The feature that stands out on this site is an arginine on a strand, a fixed positive charge in the middle of an otherwise rather greasy patch. A phenylalanine from a nearby loop, a tyrosine and a valine lie around it, and the end of the chain supplies a leucine and an isoleucine. A binder here has to deal with charge and grease side by side.

The target was the host attachment protein from Parachlamydia, possibly just one domain of it. The binder was a 73-residue helical miniprotein. Everything below, structures and outcomes alike, was computed from a structural model and never measured, so read the effects as likely but unverified.

Target sequence: MTTKNNSTTWVIVADKCQAKVFHVVKFPKLEEIGYIEHPESRARNQDLVSTEPGRNFQRGGVTRHSYQQETEPKHLEAIKFASEIARYLSVAKQKEKFHRLYVFAEPSFLGLLRQHIDPEIRKMIVSDSSINLINSTIEAIETHLLEI
Starting binder: SEARAELEELARRIEAGEVEAGEEAHILKHRLRKLIEEAGGEDPELRRIYEEAMRALRPYLEAFRREQRQQQQ

Co-folded model of the target and the binder:
């Protein structure tokens, strides 16, 4: 009986628009096993908001409570993506695909991602860092793992 | 208080030599860092416990780094 099946470690590298999932084959060597993309996060806010003329909204729909409806659309897309990543991890956790996790995310996204990850998976995070490695080579990511 | 209890227990295990070879030392280093942060690193007794555990972990970390250098060469 080996401990390999009980000690599986993953590495998540993310920004607001994409995430790469790696399996640690033999620390710090990595194998990419997944990729998640949310290109809507790159869109400008005006491109995400409905562009239809607002005649109907202004004539009958505007009330004082609407002041809380205007969350920046680009931020909403980042929230959606953080939630999507968290769901991916939750499904994988339920299937026993990993038991430990490293998280590297661009500074503006790490906090949002952590907020959406289930608490029991957050406890499995060995280390997280505000560093954008999404465009780094696999070798650069491996080096970073070794140095933390 | 849960983090405090876990820090104290982990420290005892490390100081007793209950550390597996390989990546385990690297994992425990990060676990200790998280636990002292969560438990409140300003408490002198907890900080002493943390520092003693890290000191006890050091030989295992050095062995792990040596193994990694050999595999990269």

On the target, that arginine is Arg100, the phenylalanine is Phe27, and the others are Tyr102, Val126, Leu146 and Ile148. The binder met them mostly with helix 2. Its Glu23 paired with Arg100 and lay against Phe27, Ile27 covered Arg100 and Val126, and His26 and His30 reached Ile148. Helix 3 added Phe64 against Phe27, and Gln68 against Pro28 and Leu146. Each mutant below was compared with the working design of the moment.

The first mutant carried p.Gln68Thr, on helix 3 of the binder. Binding to the target was assessed for this variant, and it was predicted to bind more strongly than the starting design. Gln68 had rested on the target's Pro28 and Leu146, and Thr68 touched the same two residues. The contact list therefore doesn't explain the gain; a smaller, less polar side chain may simply suit those two nonpolar neighbours better. Thr68 went into the working design.

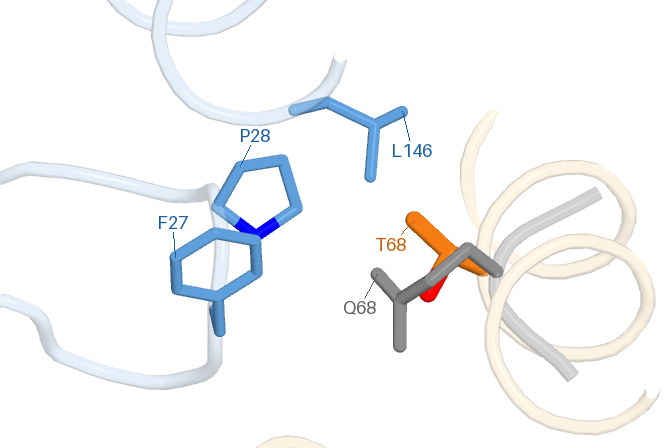
Close-up of p.Gln68Thr with target residues Phe27, Pro28 and Leu146; the old side chain is gray, the new one orange and the target's residues blue. The close-ups each come from a single predicted structure, whose polar contacts are dashed; a bond that most other predictions lack is treated as absent in the text.

Next came p.Ile27Ser, in helix 2. The verdict was reduced binding, by a large predicted margin. Ile27 had packed against Arg100 and Val126 of the target. With serine there, the model gave no placement of the mutant it could trust, so there are no new contacts to read. The likely reason is that serine is too small and too polar to replace isoleucine's greasy cover. Ile27 stayed.

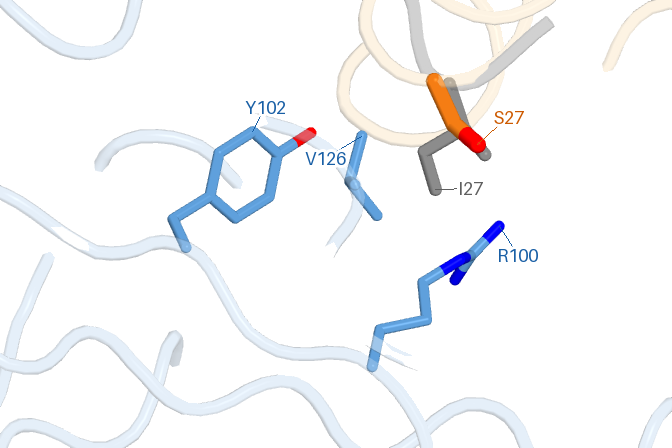
Close-up of p.Ile27Ser with target residues Arg100, Tyr102 and Val126.

The third mutant was p.His26Leu, one residue earlier on the same helix. It was flagged as probably looser than the working design, a plain predicted loss. His26 had sat against Phe27, Tyr102 and Ile148 of the target while hydrogen-bonding to the backbone of Leu145. Again no reliable pose came back. Leucine could in principle cover the greasy neighbours, but its side chain can't hydrogen-bond, which probably counted against it. His26 was kept.

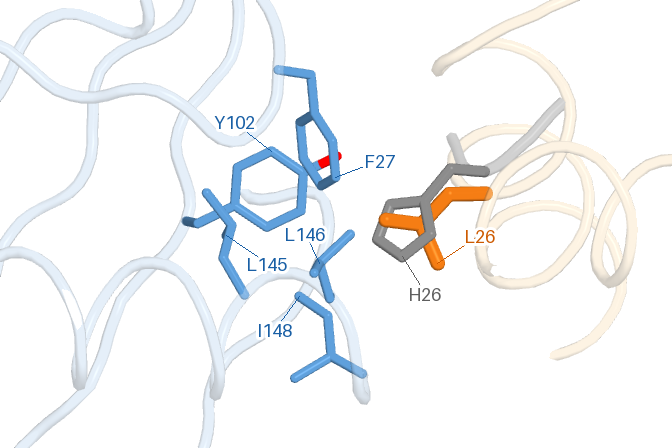
Close-up of p.His26Leu with target residues Phe27, Tyr102, Leu145, Leu146 and Ile148.

Then p.Glu24Ala, also on helix 2. For this variant, target affinity versus the working design was predicted to be lower, by a clear but not a large step. Glu24 had formed a salt bridge with the target's Arg100. Alanine has no charge to offer, and the mutant's pose was too uncertain to show what replaced the pairing. Losing that charge is the simplest explanation. Glu24 stayed.

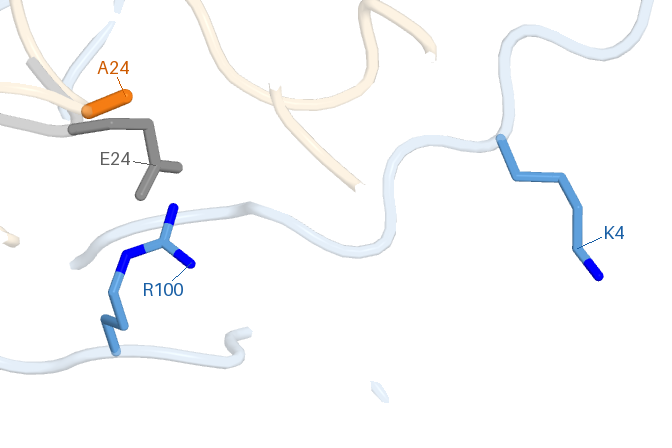
Close-up of p.Glu24Ala with target residues Lys4 and Arg100.

The fifth mutant had p.Phe64Leu, on helix 3. When its binding to the target was assessed, it was predicted to bind far more strongly than the working design. Phe64 had touched only Phe27 of the target; Leu64 touched Phe27 and Leu146. Elsewhere, the binder's Glu23 gained a hydrogen bond to Thr9, and His26 now packed against Leu146. My inference is that the smaller side chain let the surrounding contacts settle better. Leu64 was carried forward.

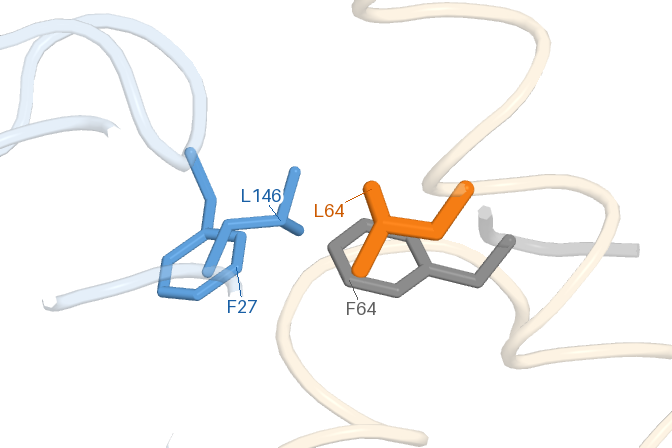
Close-up of p.Phe64Leu with target residues Phe27 and Leu146.

On that background came p.Glu23Asp, which keeps the charge but shortens the side chain. The verdict was a large predicted reduction in binding. Asp23 still lay on Phe27 and still paired with Arg100, but the hydrogen bond to Thr9 was gone. So were Glu24's salt bridge with Arg100, His26's packing on Leu146 and His30's hydrogen bond to the backbone of Ile148, while His26 gained one to Tyr102. Aspartate was probably too short to serve all of Glu23's partners at once. Glu23 stayed.

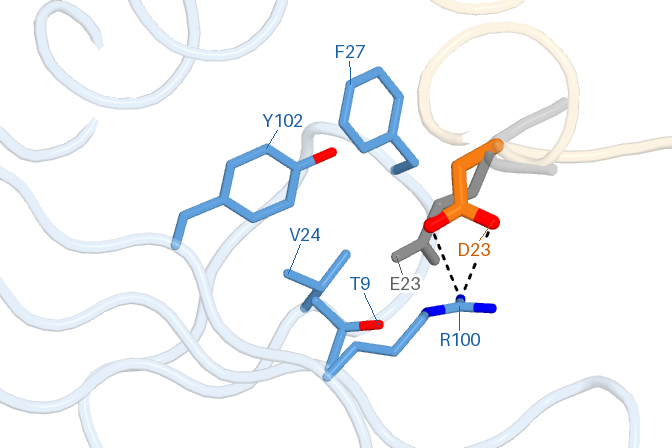
Close-up of p.Glu23Asp with target residues Thr9, Val24, Phe27, Arg100 and Tyr102.

The seventh mutant combined p.Ile14Val, p.Ile27Val, p.Leu28Ala and p.Gln72His. It was flagged as probably tighter than the working design, a plain predicted gain. Positions 14 and 28 had no steady target contact before or after. Val27 kept Ile27's contacts with Arg100 and Val126. Gln72 had made only marginal contact with the target's Lys29, whereas His72 packed on Glu139 and hydrogen-bonded to Glu142. Glu23 also came to pack on Arg100, and His26 exchanged its packing on Leu146 for hydrogen bonds to Tyr102 and to the backbone of Leu146. With four mutations together, none can take the credit. All four entered the working design.

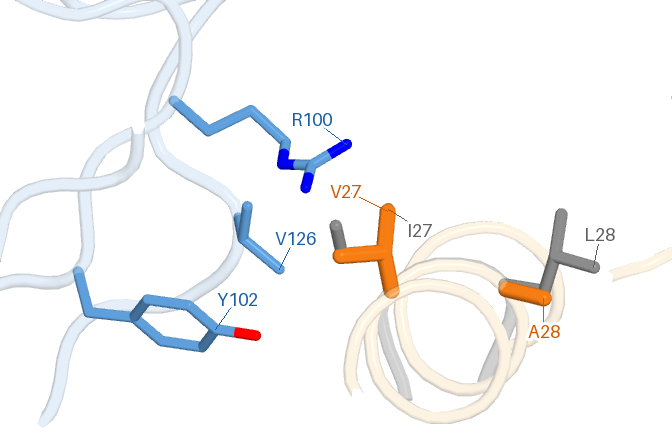
Close-up of p.Ile27Val and p.Leu28Ala with target residues Arg100, Tyr102 and Val126.

Another combination followed: p.Glu24Met, p.Lys34Arg, p.Leu64Tyr and p.Arg65Tyr. Target affinity versus the working design was predicted to be much lower. Before the change, Glu24 paired with Arg100, Lys34 hydrogen-bonded to the backbone of Ile125 and Val126, Leu64 covered Phe27 and Leu146, and Arg65 packed on Leu146 and paired with Glu147. No dependable pose survived. Two charged partners were swapped for uncharged side chains, which plausibly hurt, but the blame can't be divided. None of the four was kept.

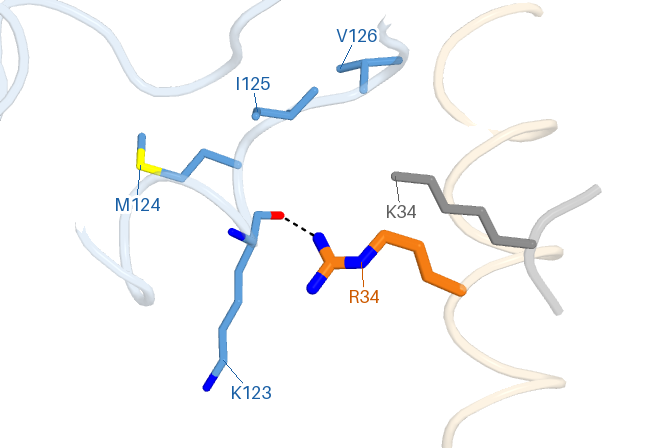
Close-up of p.Lys34Arg with target residues Lys123, Met124, Ile125 and Val126.

The ninth mutant, p.Glu24Tyr, went back to position 24 alone. Binding to the target was assessed, and the variant was predicted to bind less strongly than the working design, a plain loss. Tyr24 did rest on Arg100, but the salt bridge was gone. Glu23 also stopped packing on Arg100, and His72 on Glu139. An aromatic ring apparently doesn't make up for a missing negative charge here. Glu24 stayed.

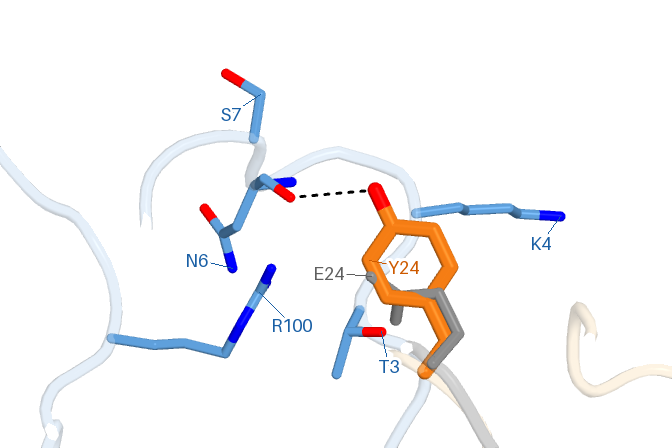
Close-up of p.Glu24Tyr with target residues Thr3, Lys4, Asn6, Ser7 and Arg100.

Next was p.Val27Asp. The verdict was reduced binding, predicted to be a large drop. Asp27 formed its own salt bridge with Arg100, yet the packing on Val126 disappeared, Glu24 lost its salt bridge with Arg100, and His26 no longer packed on Ile148. The new charge seems to have displaced an existing partner of Arg100 while giving up greasy cover. Val27 stayed.

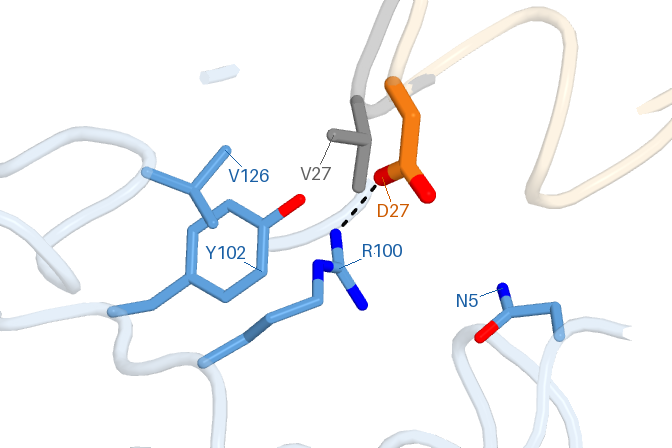
Close-up of p.Val27Asp with target residues Asn5, Arg100, Tyr102 and Val126.

The eleventh mutant joined p.Glu23Gln, p.Glu24Ala, p.Lys29Arg and p.Arg65Gly. It was flagged as probably much looser than the working design. In that design Glu23 and Glu24 both paired with Arg100, the binder's Lys29 hydrogen-bonded to the backbone of Ile148, and Arg65 held Leu146 and Glu147. The model had no confidence in where the mutant sat. Removing both negative charges facing Arg100 probably contributed, though the other two mutations can't be cleared. The working design was unchanged.

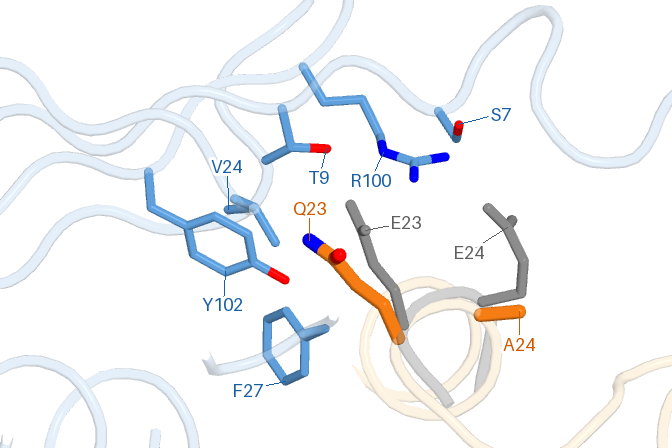
Close-up of p.Glu23Gln and p.Glu24Ala, the variant laid onto the earlier design's pose, with target residues Ser7, Thr9, Val24, Phe27, Arg100 and Tyr102.

Then p.His30Phe, on helix 2. Target affinity versus the working design was predicted to be lower, a plain drop. Phe30 packed on the same residues as His30 had: Val126, Ser127 and Ile148. What it lacked was the hydrogen bond to the backbone of Ile148, and His26 lost its packing on Ile148 and its hydrogen bonds to the backbone of Leu146 and Ile148. Phenylalanine can't hydrogen-bond through its side chain, which fits the result. His30 stayed.

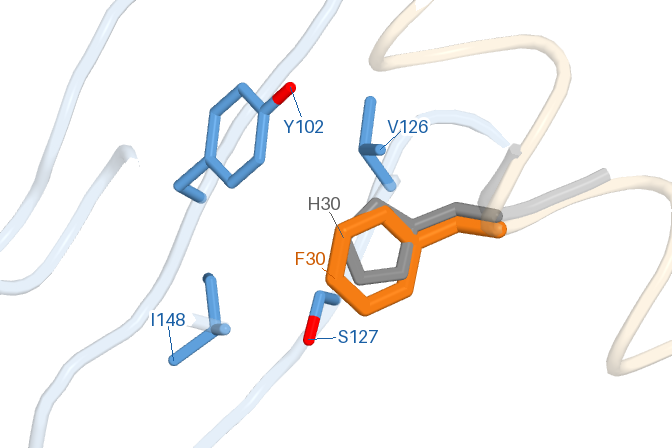
Close-up of p.His30Phe with target residues Tyr102, Val126, Ser127 and Ile148.

The thirteenth mutant was p.His72Lys, near the end of helix 3. Assessed for binding to the target, it was predicted to bind about as strongly as the working design. His72's contacts with Glu139 and Glu142 vanished, Lys72 made no steady ones, and Glu23 stopped packing on Arg100. Those contacts probably contributed little. With no gain, His72 was retained.

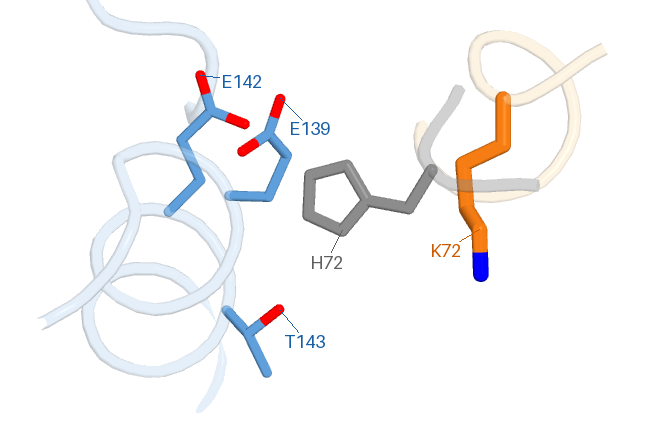
Close-up of p.His72Lys with target residues Glu139, Glu142 and Thr143.

After that came p.Glu23Phe. The verdict was strongly reduced binding, as predicted by the model. Phe23 packed on Thr9, Phe27 and Tyr102, but the salt bridge with Arg100 and the hydrogen bond to Thr9 were lost. His26 also lost its packing on Tyr102 and its hydrogen bonds to the backbone of Leu145 and Leu146. More greasy contact evidently didn't compensate for the lost charge. Glu23 stayed.

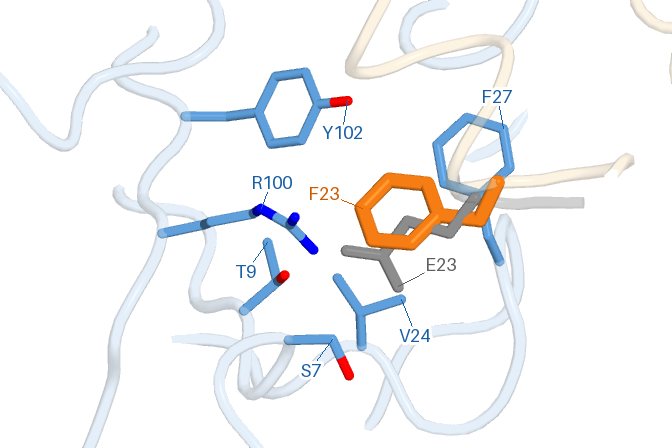
Close-up of p.Glu23Phe with target residues Ser7, Thr9, Val24, Phe27, Arg100 and Tyr102.

p.Glu23Asp was then tried again, now on the updated background. It was flagged as probably much looser than the working design. This time only the packing on Phe27 remained; the contacts with Thr9 and Arg100 were both gone. The same inference holds: the right charge on too short a side chain. Glu23 stayed.

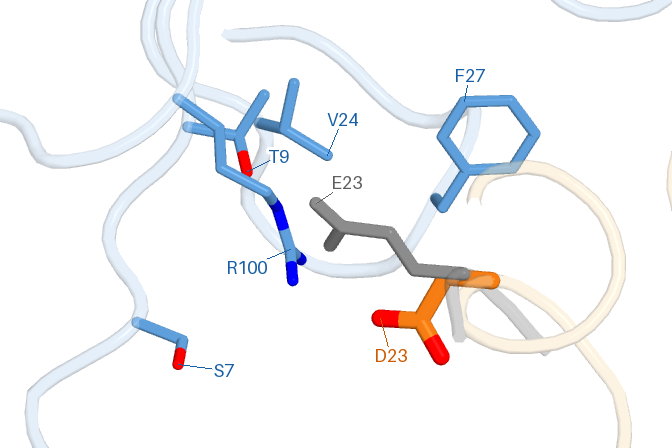
Close-up of p.Glu23Asp with target residues Ser7, Thr9, Val24, Phe27 and Arg100.

The sixteenth mutant was p.His72Phe. Target affinity versus the working design was predicted to be similar. Phe72 left Glu139 and Glu142 and packed on the target's Lys29 instead, while Glu23 again lost its packing on Arg100. This position, at the edge of the contact area, seems tolerant. His72 was retained.

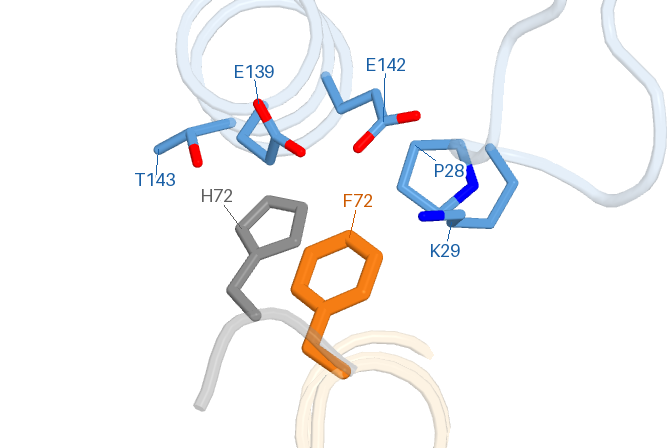
Close-up of p.His72Phe with target residues Pro28, Lys29, Glu139, Glu142 and Thr143.

The seventeenth mutant combined p.Val14Ile, p.Gly41Ala, p.Leu64Phe and p.Thr68Gln, three of them reversals of earlier changes. Its binding to the target was assessed and predicted to be far weaker than the working design's. Phe64 and Gln68 kept the contacts of Leu64 and Thr68, and positions 14 and 41 touched nothing steadily. His26 lost its hydrogen bond to the backbone of Leu146, and His72 lost both its contacts. These losses don't obviously account for so large a drop. The return of Phe64 is a reasonable suspect, given the earlier gain from leucine, but the set doesn't isolate it. The working design stood.

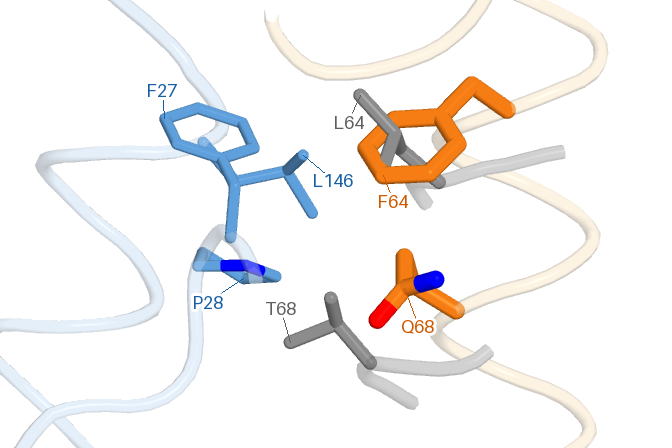
Close-up of p.Thr68Gln and p.Leu64Phe with target residues Phe27, Pro28 and Leu146.

The overall best was therefore the seventh mutant, carrying Val14, Val27, Ala28, Leu64, Thr68 and His72. It was predicted to bind far more strongly than the starting design, with a confidently modelled interface.

Best design: SEARAELEELARRVEAGEVEAGEEAHVAKHRLRKLIEEAGGEDPELRRIYEEAMRALRPYLEALRRETRQQHQ

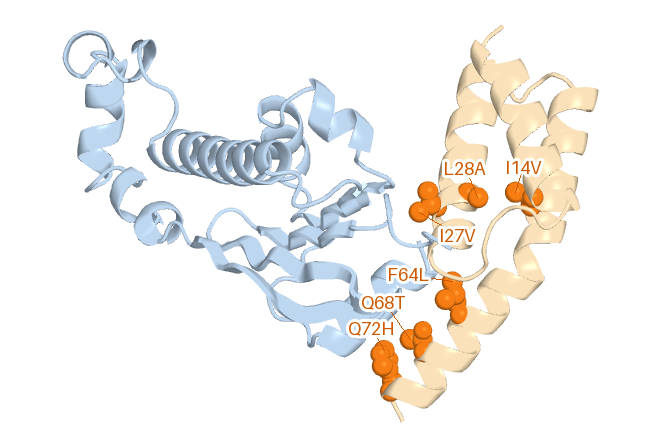
The whole final complex, target pale blue and binder pale orange, with the side chains that differ from the start as orange spheres.

So what does this target want? The predictions favor negative charge facing Arg100, supplied by glutamates at binder positions 23 and 24. Position 23 was the stricter: aspartate failed badly on two backgrounds and phenylalanine on one, so both the charge and its reach seem to matter. At 24, alanine and tyrosine each cost something on their own.

Position 27 wants a greasy, branched side chain against Arg100 and Val126. Isoleucine and valine both served, while serine and aspartate were heavily penalized. Positions 26 and 30 favor histidine, which can lie against Ile148 and its neighbours and still hydrogen-bond to the target's backbone; leucine at 26 and phenylalanine at 30 were both predicted to be worse.

On helix 3, leucine at 64 was strongly preferred to phenylalanine against Phe27 and Leu146, and threonine at 68 was preferred to glutamine. Position 72 is open, since histidine, lysine and phenylalanine came out about equal. Lys29, Lys34 and Arg65 of the binder make sensible polar or charged contacts, but they were changed only in groups, so their individual worth is unsettled, as is that of the changes at 14 and 28.

The things to avoid are losing negative charge opposite Arg100, putting charge or a small polar residue at 27, and trading a hydrogen-bonding histidine for a purely greasy side chain. Extra packing did not rescue any of those swaps in the model.